The starting design is a 94-residue helical minibinder, modelled against a Barstar (barnase inhibitor) domain-containing protein from a Bacteroidales bacterium. Every structure and binding outcome described here is a computer prediction, not a measurement.

Target sequence: MIFEIRREILGCELQNYDKRKTRFVFIGPDLTDKHSLLKIISDELGFPDYFGFNWDALDECLRDLHWLTENYVVFVINEKNRILSKEPIGQKNVFFSCLNDASDFWDNINDALESRALLSDLVFDVYYVED

Starting design: QNNFGSVRRFISFFSPEELDAMLNFLPNSIVKLEEELEEEEEKLEEEEEEEGGESRERRIERRRERIEDMEEQLAFKFLDYEMMQEAMAERRQQ

The two are predicted to dock like this:
């Protein structure tokens, strides 16, 4: 699911996650270029060695995640207008689309599983932190 | 493991003021989980004293699994609390 949240309540909200079963990915303004951003995501989520360091590869991996044992993936996007500052402005929008599309994909799977009385799959949450 | 490295990255994201606020709330979260665990343990004792068949046995097994998961979650909350306290102490030495 996708959230917009004030910085002052973020910590309390994230405390509601079971940290044993959750992968947090913190993205902030220190990630100025595409490769460094994709590297951090790949490292935090344990992407396979064949990861191609491009947006299409990111989209594919975020819809897979079968290698994770955790139940939750939680992206925290701090100061979203200041990330990827060395890239063309459209690259931020492509990145956010990848995250939003992944969140929607997993939400749709979980809704389908619930309506069939099956166990839910991975939960993919994105927090956009308001300035 | 997610574990110490990931928890340190979580802690480094937040300011000392934000960490202090989380440290103030975390004991309440621990107490709440301890109360819920006690309730589950009481229900388990009641179920173990009942007569029943396969339905009772399945309820008991599920409750034991839930209790075990809650115990692990509780242990991790204490670890999380200790790691945040250590991080705050390190920042005060600088």
């Amino acid at each position: 699911m996708i959230f917009e949240i004030r910085r002052e309540i973020l910590g309390c909200e994230l405390q509601n996650y079971d940290k044993r079963k959750t992968r947090f990915v913190f993205i902030g303004p220190d990630l100025t270029d595409k490769h460094s951003l994709l590297k951090i995501i790949s490292d935090e989520l344990g992407f396979p060695d064949y990861f191609g360091f491009n947006w299409d590869a990111l989209d594919e991996c975020l819809r897979d995640l079968h290698w994770l044992t955790e139940n939750y993936v939680v992206f925290v996007i701090n100061e979203k207008n200041r990330i990827l500052s060395k890239e063309p402005i459209g690259q931020k929008n492509v990145f956010f689309s990848c995250l939003n599309d992944a969140s929607d994909f997993w939400d749709n799977i979980n809704d389908a599983l619930e309506s069939r009385a099956l166990l839910s799959d991975l939960v993919f949450d994105v927090y956009y932190v308001e300035d | 493991q997610n574990n110490f490295g990931s928890v340190r990255r979580f802690i480094s994201f937040f300011s000392p003021e934000e960490l202090d606020a989380m440290l103030n709330f975390l004991p309440n979260s621990i107490v709440k989980l301890e109360e819920e665990l006690e309730e589950e343990e009481e229900k388990l004792e009641e179920e173990e004293e009942e007569e029943g068949g396969e339905s009772r046995e399945r309820r008991i097994e599920r409750r034991r699994e839930r209790i075990e998961d809650m115990e692990e979650q509780l242990a991790f909350k204490f670890l999380d609390y200790e790691m945040m306290q250590e991080a705050m102490a390190e920042r005060r030495q600088q």

The binder meets the target with three helices. On helix 1, F10 lies against target L14, K19 and F24, while R9 forms a salt bridge with target E44. Binder F13 nestles among target R7, L10, F26, V76 and N78 and makes a backbone hydrogen bond with that arginine. In the following loop, binder F14 covers target L10 and G11.

Helix 2 runs along a target helix, placing E18 at target R7, M22 at target G11 and Q15, and F25 at target C12. Helix 3 faces a charged target loop, D18 through K21. There, binder D69, E72 and D80 form salt bridges, and binder Q73 and F76 rest against the loop.

All edits are to the binder. Each variant is built on and compared with the template, meaning the best design so far.

## Variant 1

Q: What happens when R9K, F10L, E18D and F76L are made together?

A: The combination is predicted to be strongly deleterious, and it has no reliable bound pose. R9K and E18D keep their charges but shorten the side chains that reach target E44 and R7. F10L and F76L remove aromatic rings from beside target F24 and R20, respectively. Each edit looks conservative, and this variant cannot show which ones do the harm.

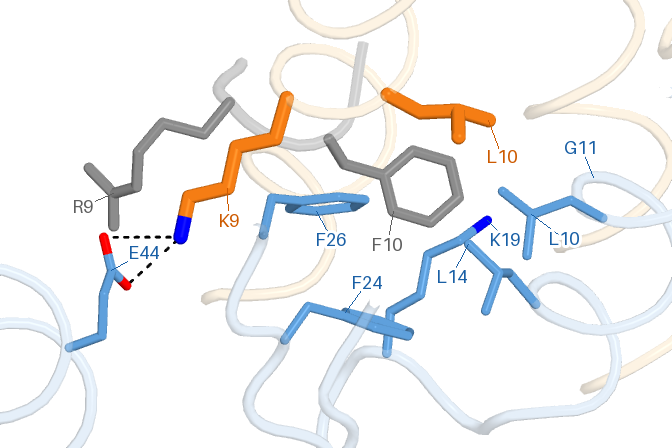
Binder edits F10L and R9K are shown near target L14, K19, F24 and E44, with old side chains gray, new ones orange and target residues blue. In every panel, a dashed line is a polar contact in that particular model; the text goes by what most predictions agree on, which may be fewer bonds.

## Variant 2

Q: How does the design fare with E18A, L26A, Q73T and F76L?

A: A large deleterious effect is predicted, with no dependable placement on the target. E18A removes the charge paired with target R7, and L26A trims a helix 2 residue that only grazes target Q15. Q73T and F76L shrink side chains resting on the target's charged loop. The losses may add up, but their shares cannot be separated.

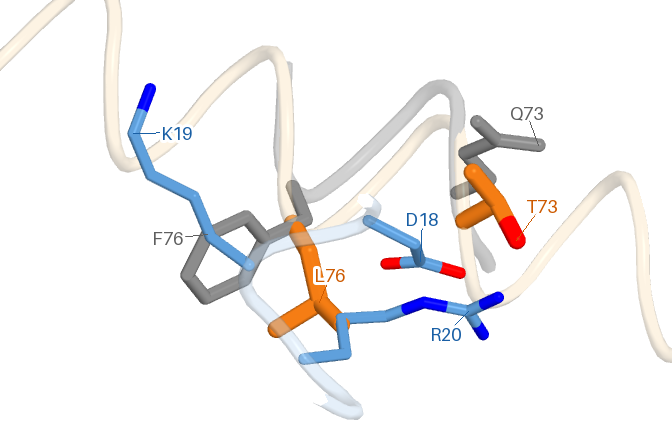
F76L and Q73T appear beside target D18, K19 and R20, with the variant laid onto the template's pose.

## Variant 3

Q: What is the effect of F14L, M22W, E72Q and Q73D?

A: This set is predicted to be highly deleterious, leaving the pose uncertain. F14L takes away the ring over target L10 and G11, and M22W puts a bulky ring against target G11 and Q15. E72Q neutralizes a partner of target R20, while Q73D brings a negative charge next to target D18. Poorer fit and poorer charge matching are both plausible causes.

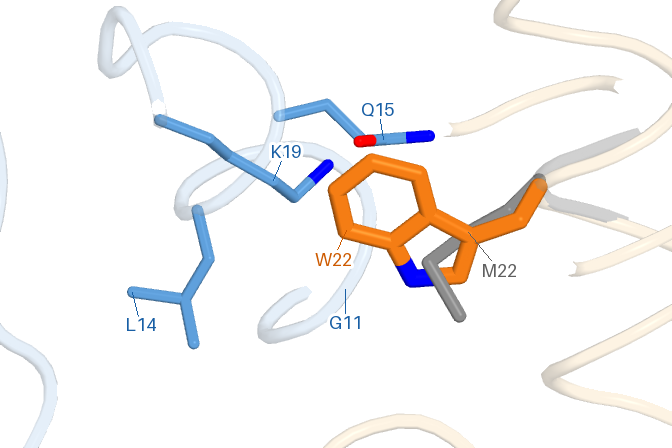
M22W is drawn near target G11, L14, Q15 and K19, with the variant superimposed on the template's pose.

## Variant 4

Q: What does F14L do by itself?

A: Even alone, it is predicted to be strongly deleterious, and no convincing complex emerges. Binder F14 lies over target L10 and G11. Glycine has no side chain, so it leaves a patch of helix that a flat ring can cover closely. Leucine is also hydrophobic, but probably has the wrong size and shape for that patch. This edit could be enough to explain variant 3, though it does not clear the other edits there.

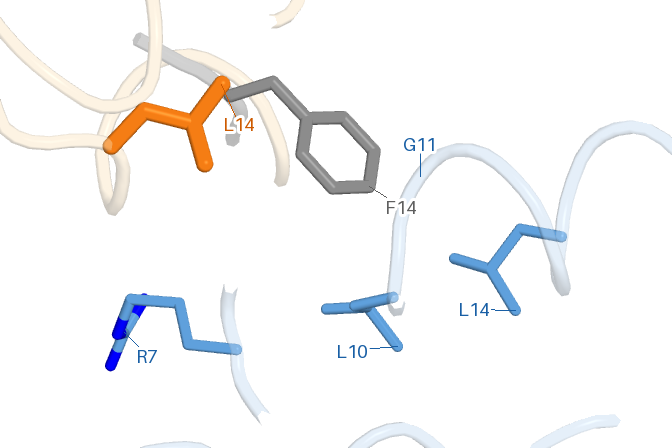
F14L is shown with target R7, L10, G11 and L14.

## Variant 5

Q: What follows from E18Y, on helix 2?

A: The edit is predicted to be deleterious. The template's glutamate forms a salt bridge with target R7, whereas the tyrosine variant has no trustworthy pose. A ring can stack against arginine, but here that apparently does not replace a well-placed negative charge.

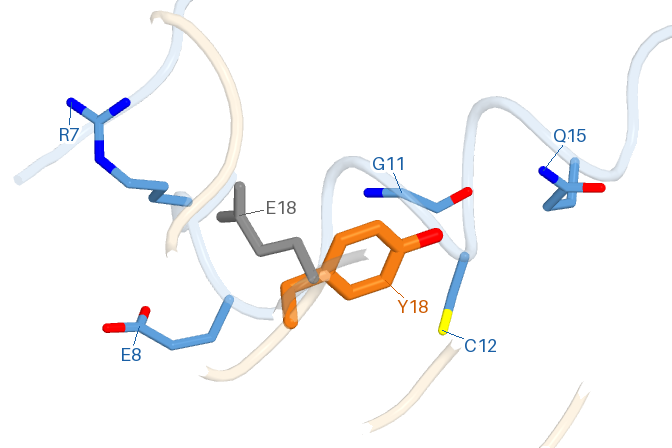
E18Y is shown near target R7, E8, G11, C12 and Q15.

## Variant 6

Q: How does F76L behave as a single edit?

A: The prediction is deleterious, and the binder's placement becomes uncertain. On helix 3, F76 rests on target K19 and R20. Their long carbon chains and positive tips suit an aromatic face, which leucine lacks. The drop is smaller than in variants 1 and 2, suggesting that other edits also contributed there.

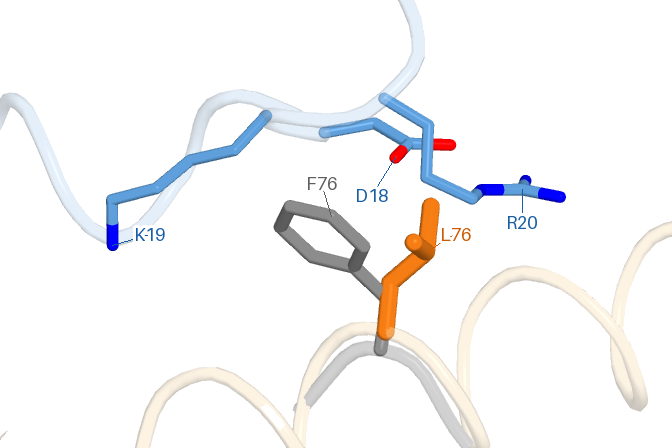
F76L appears with target D18, K19 and R20, with the variant overlaid on the template's pose.

## Variant 7

Q: What about F76W at the same position?

A: This edit is predicted to be neutral, so the template stays. The tryptophan lies against target D18 in place of K19 and R20. Binder D69 loses its salt bridge with target R20, but also escapes the like charge of target D18. Binder F14 gains contact with target L14, and a backbone hydrogen bond joins binder M22 to target Q15. These shifts seem to cancel. Taken with F76L, the result suggests that this position needs a large aromatic side chain.

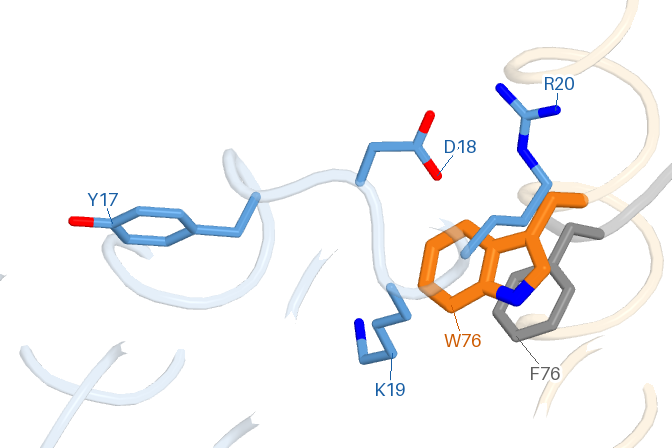
F76W is shown beside target Y17, D18, K19 and R20.

## Variant 8

Q: What comes of combining R9I, F14I, F25L and D69M?

A: Together they are predicted to be severely deleterious, with no credible pose. R9I and D69M remove the charges that pair with target E44 and with target R20 and K21. F14I and F25L replace the rings over target G11 and C12. Variant 4 makes position 14 a suspect, but no edit is isolated here.

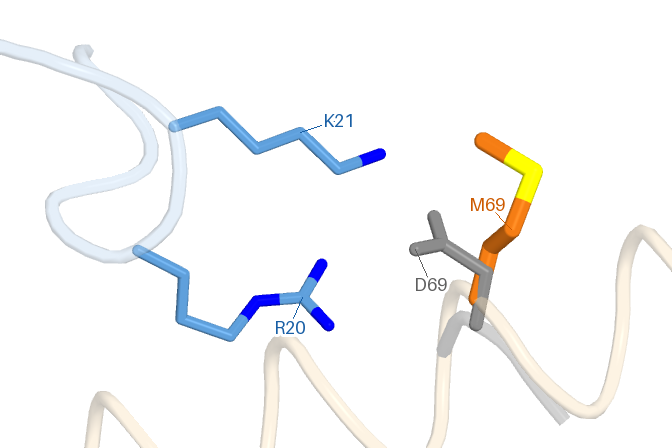
D69M is drawn near target R20 and K21, with the variant laid onto the template's pose.

## Variant 9

Q: How do S6M, A21T, F25Y and Q73N affect the design?

A: The group is predicted to be beneficial, and all four edits enter the template. On helix 1, S6 had no lasting contact, whereas M6 reaches R23 and F24 on a target strand. On helix 2, T21 now brushes target C12, and Y25 keeps a ring against that cysteine. Binder N73 rests on target D18 as the glutamine did, and binder D69 gains a backbone hydrogen bond with target R20. The methionine's added packing is a reasonable explanation, but the credit belongs to the group.

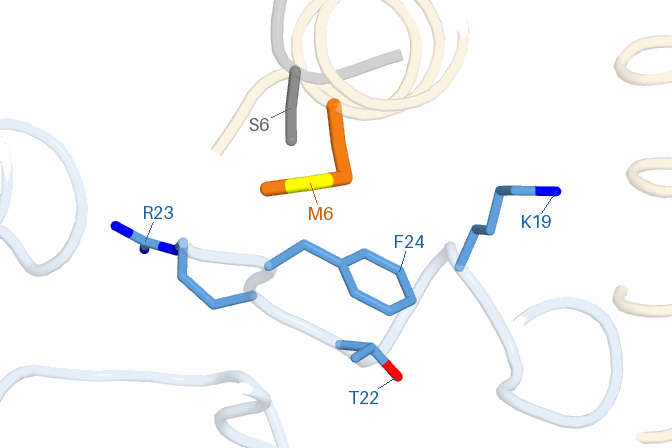
S6M is shown with target K19, T22, R23 and F24.

## Variant 10

Q: What does F13Y do on helix 1?

A: It is predicted to be strongly deleterious, and a reliable pose is lost. Binder F13 is surrounded by target R7, L10, F26, V76 and N78. Tyrosine adds only a hydroxyl, but that group needs room and a hydrogen-bond partner. This largely hydrophobic pocket probably lacks one or both.

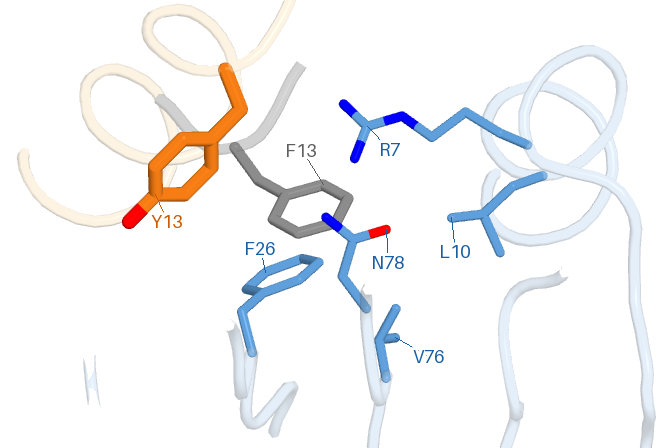
F13Y appears among target R7, L10, F26, V76 and N78, with the variant superimposed on the template's pose.

## Variant 11

Q: What is the result of R9Y, F10M, F13M and S15A?

A: The predicted effect is heavily deleterious, with no settled position on the target. R9Y gives up the salt bridge with target E44, and S15A alters a loop residue that just skims target R7. F10M and F13M exchange rigid rings for flexible chains on the hydrophobic surface around target F26. Losing both rings may loosen helix 1, although the edits cannot be judged separately.

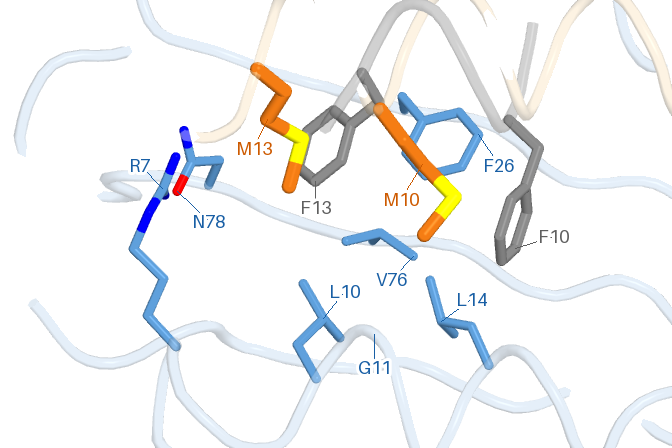
F13M and F10M are shown with target R7, L10, L14, F26 and V76.

## Variant 12

Q: How does Y25W compare with the template?

A: It is predicted to be neutral, and Y25 is retained. Tryptophan lies against target C12 just as tyrosine does, and picks up no new partner. The site seems to accept different aromatic rings without rewarding extra size.

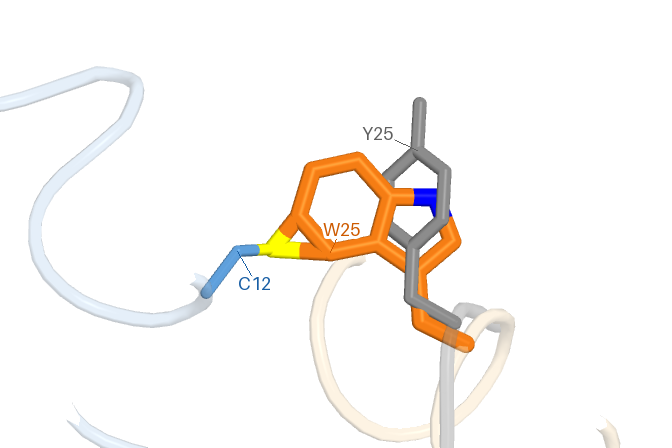
Y25W is shown against target C12.

## Variant 13

Q: What happens with E18D alone?

A: A deleterious effect is predicted. Glutamate lies along target R7 and forms a salt bridge with it, while aspartate, one carbon shorter, hardly reaches it. Binder F13 also loses its packing and backbone hydrogen bond with that arginine. Read alongside E18Y, this suggests that both charge and length matter, perhaps because the glutamate holds target R7 in place beside binder F13.

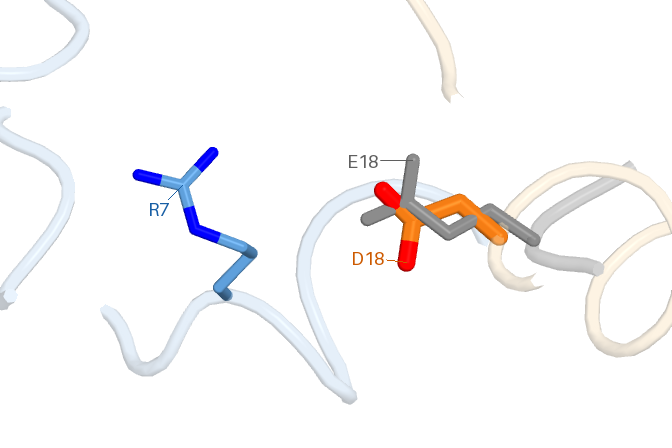
E18D is shown next to target R7.

## Variant 14

Q: What is the effect of S29L, on helix 2?

A: The edit is predicted to be beneficial and joins the template. The serine made no consistent contact, but leucine reaches target Q15 and N16. Binder K77 also gains a hydrogen bond to the backbone of target Y17, though it comes near the like charge of target K19. Leucine probably helps by extending the packed surface, and it favors a helix more than serine does.

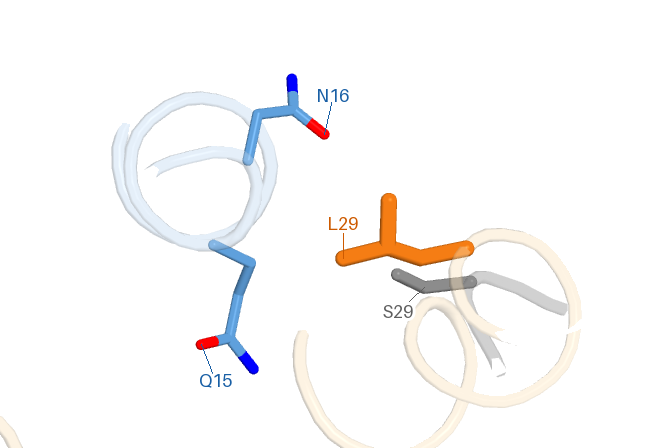
S29L is shown with target Q15 and N16.

## Variant 15

Q: How does D80E, on helix 3, fare?

A: It is predicted to be beneficial, and the template takes it up. Both acids lie against target K19 and form a salt bridge with it. Elsewhere, binder R9 loses its packing on target E44 while keeping the salt bridge. These contacts do not explain the gain. Glutamate's longer reach or greater preference for helices may be responsible.

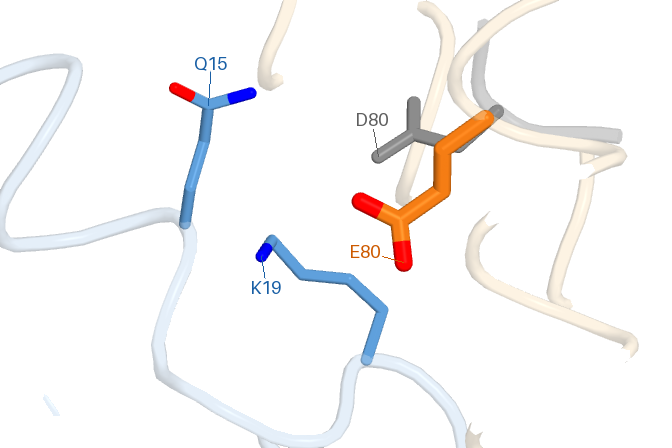
D80E is shown near target Q15 and K19.

## Variant 16

Q: What does F10M do as a single edit?

A: This change is predicted to be deleterious. Phenylalanine contacts target L14, K19 and F24, whereas methionine keeps K19 and trades the others for target F26. Binder L26 settles against target Q15, but the backbone hydrogen bond between binder M22 and that glutamine disappears. A broad ring appears to fill this hydrophobic site better than a thin chain.

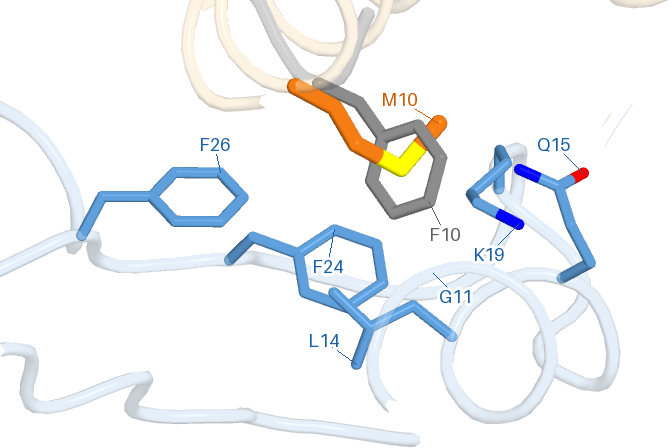
F10M is shown among target L14, K19, F24 and F26.

## Variant 17

Q: What follows from L26S, on helix 2?

A: The outcome is predicted to be neutral, and the template keeps L26. Leucine and serine both make only glancing contact with target Q15, while binder M6 shifts from target R23 toward K19. Position 26 seems to contribute little to the interface.

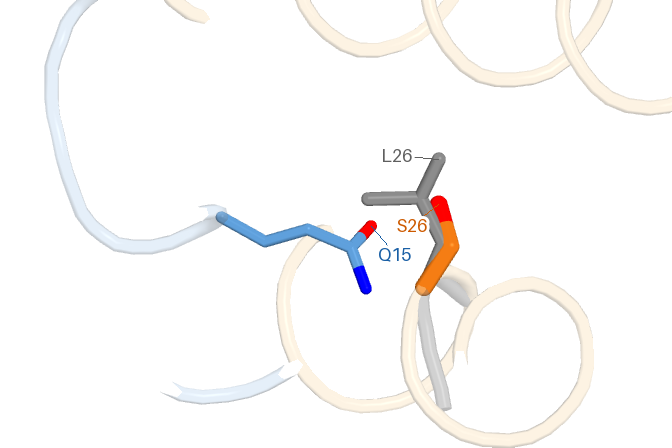
L26S is shown beside target Q15.

## Variant 18

Q: How does the design respond to F14Y, S15V, T21V and E80R?

A: The set is predicted to be strongly deleterious and yields no dependable pose. F14Y adds a hydroxyl to the ring over target L10 and G11. S15V and T21V put hydrophobic side chains at light contacts with target R7 and C12. E80R replaces the acid paired with target K19 by a positive charge. Repulsion there and a poorer fit at position 14 are plausible causes, but neither is tested alone.

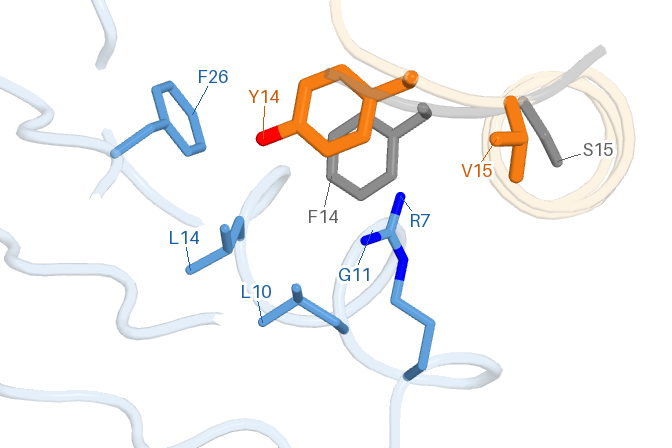
F14Y and S15V appear near target R7, L10, G11 and L14, with the variant overlaid on the template's pose.

## Variant 19

Q: What does F13Y do now that the template carries L29 and E80?

A: Once again it is predicted to be strongly deleterious, with no reliable pose. Binder F13 still occupies the pocket lined by target R7, L10, F26, V76 and N78. Gains elsewhere apparently cannot make up for a mismatch at this site.

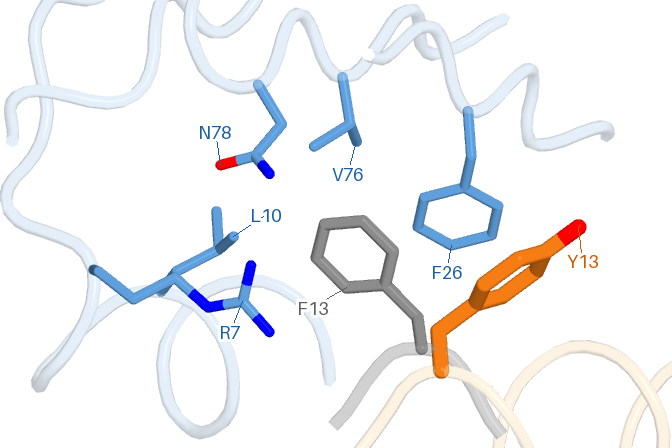
F13Y is drawn among target R7, L10, F26, V76 and N78, with the variant laid onto the template's pose.

## The resulting design

The best design overall is variant 15, which carries S6M, A21T, F25Y, S29L, Q73N and D80E. It is predicted to be far better than the starting design, and its interface is modelled with confidence.

Final design: QNNFGMVRRFISFFSPEELDTMLNYLPNLIVKLEEELEEEEEKLEEEEEEEGGESRERRIERRRERIEDMEENLAFKFLEYEMMQEAMAERRQQ

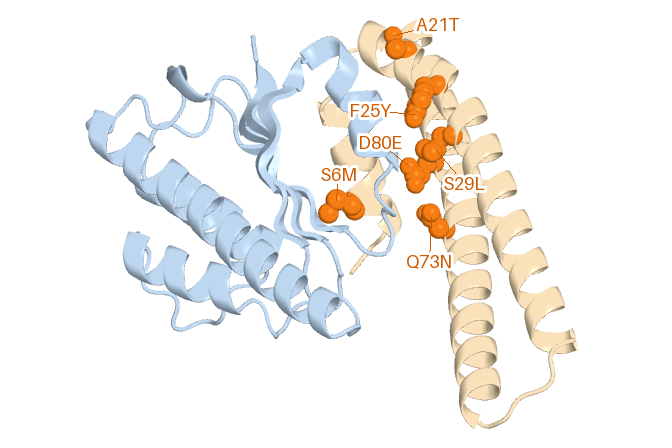
The whole final complex is shown with the target pale blue, the binder pale orange and the side chains that differ from the start as orange spheres.

## What this target wants

The predictions favor phenylalanines at binder positions 10, 13 and 14, covering the hydrophobic surface around target L10, G11, L14, F24 and F26. Positions 13 and 14 appear especially exacting. Binder position 76 does best with phenylalanine or tryptophan against the target's charged loop, and position 25 accepts tyrosine or tryptophan at target C12.

Around these rings, the predictions favor glutamate over aspartate at binder positions 18 and 80, facing target R7 and K19. The salt bridges of binder R9, D69 and E72 persist in the best design, though none of those residues was edited alone. Hydrophobic side chains that reach unused surface also look useful: leucine at binder position 29 and, with less certainty, methionine at position 6.

The predictions argue against a hydroxyl on binder F13, methionine at position 10, leucine at positions 14 or 76, and a shorter or uncharged side chain at position 18. They favor keeping the central rings and salt bridges intact while adding contacts at the edges.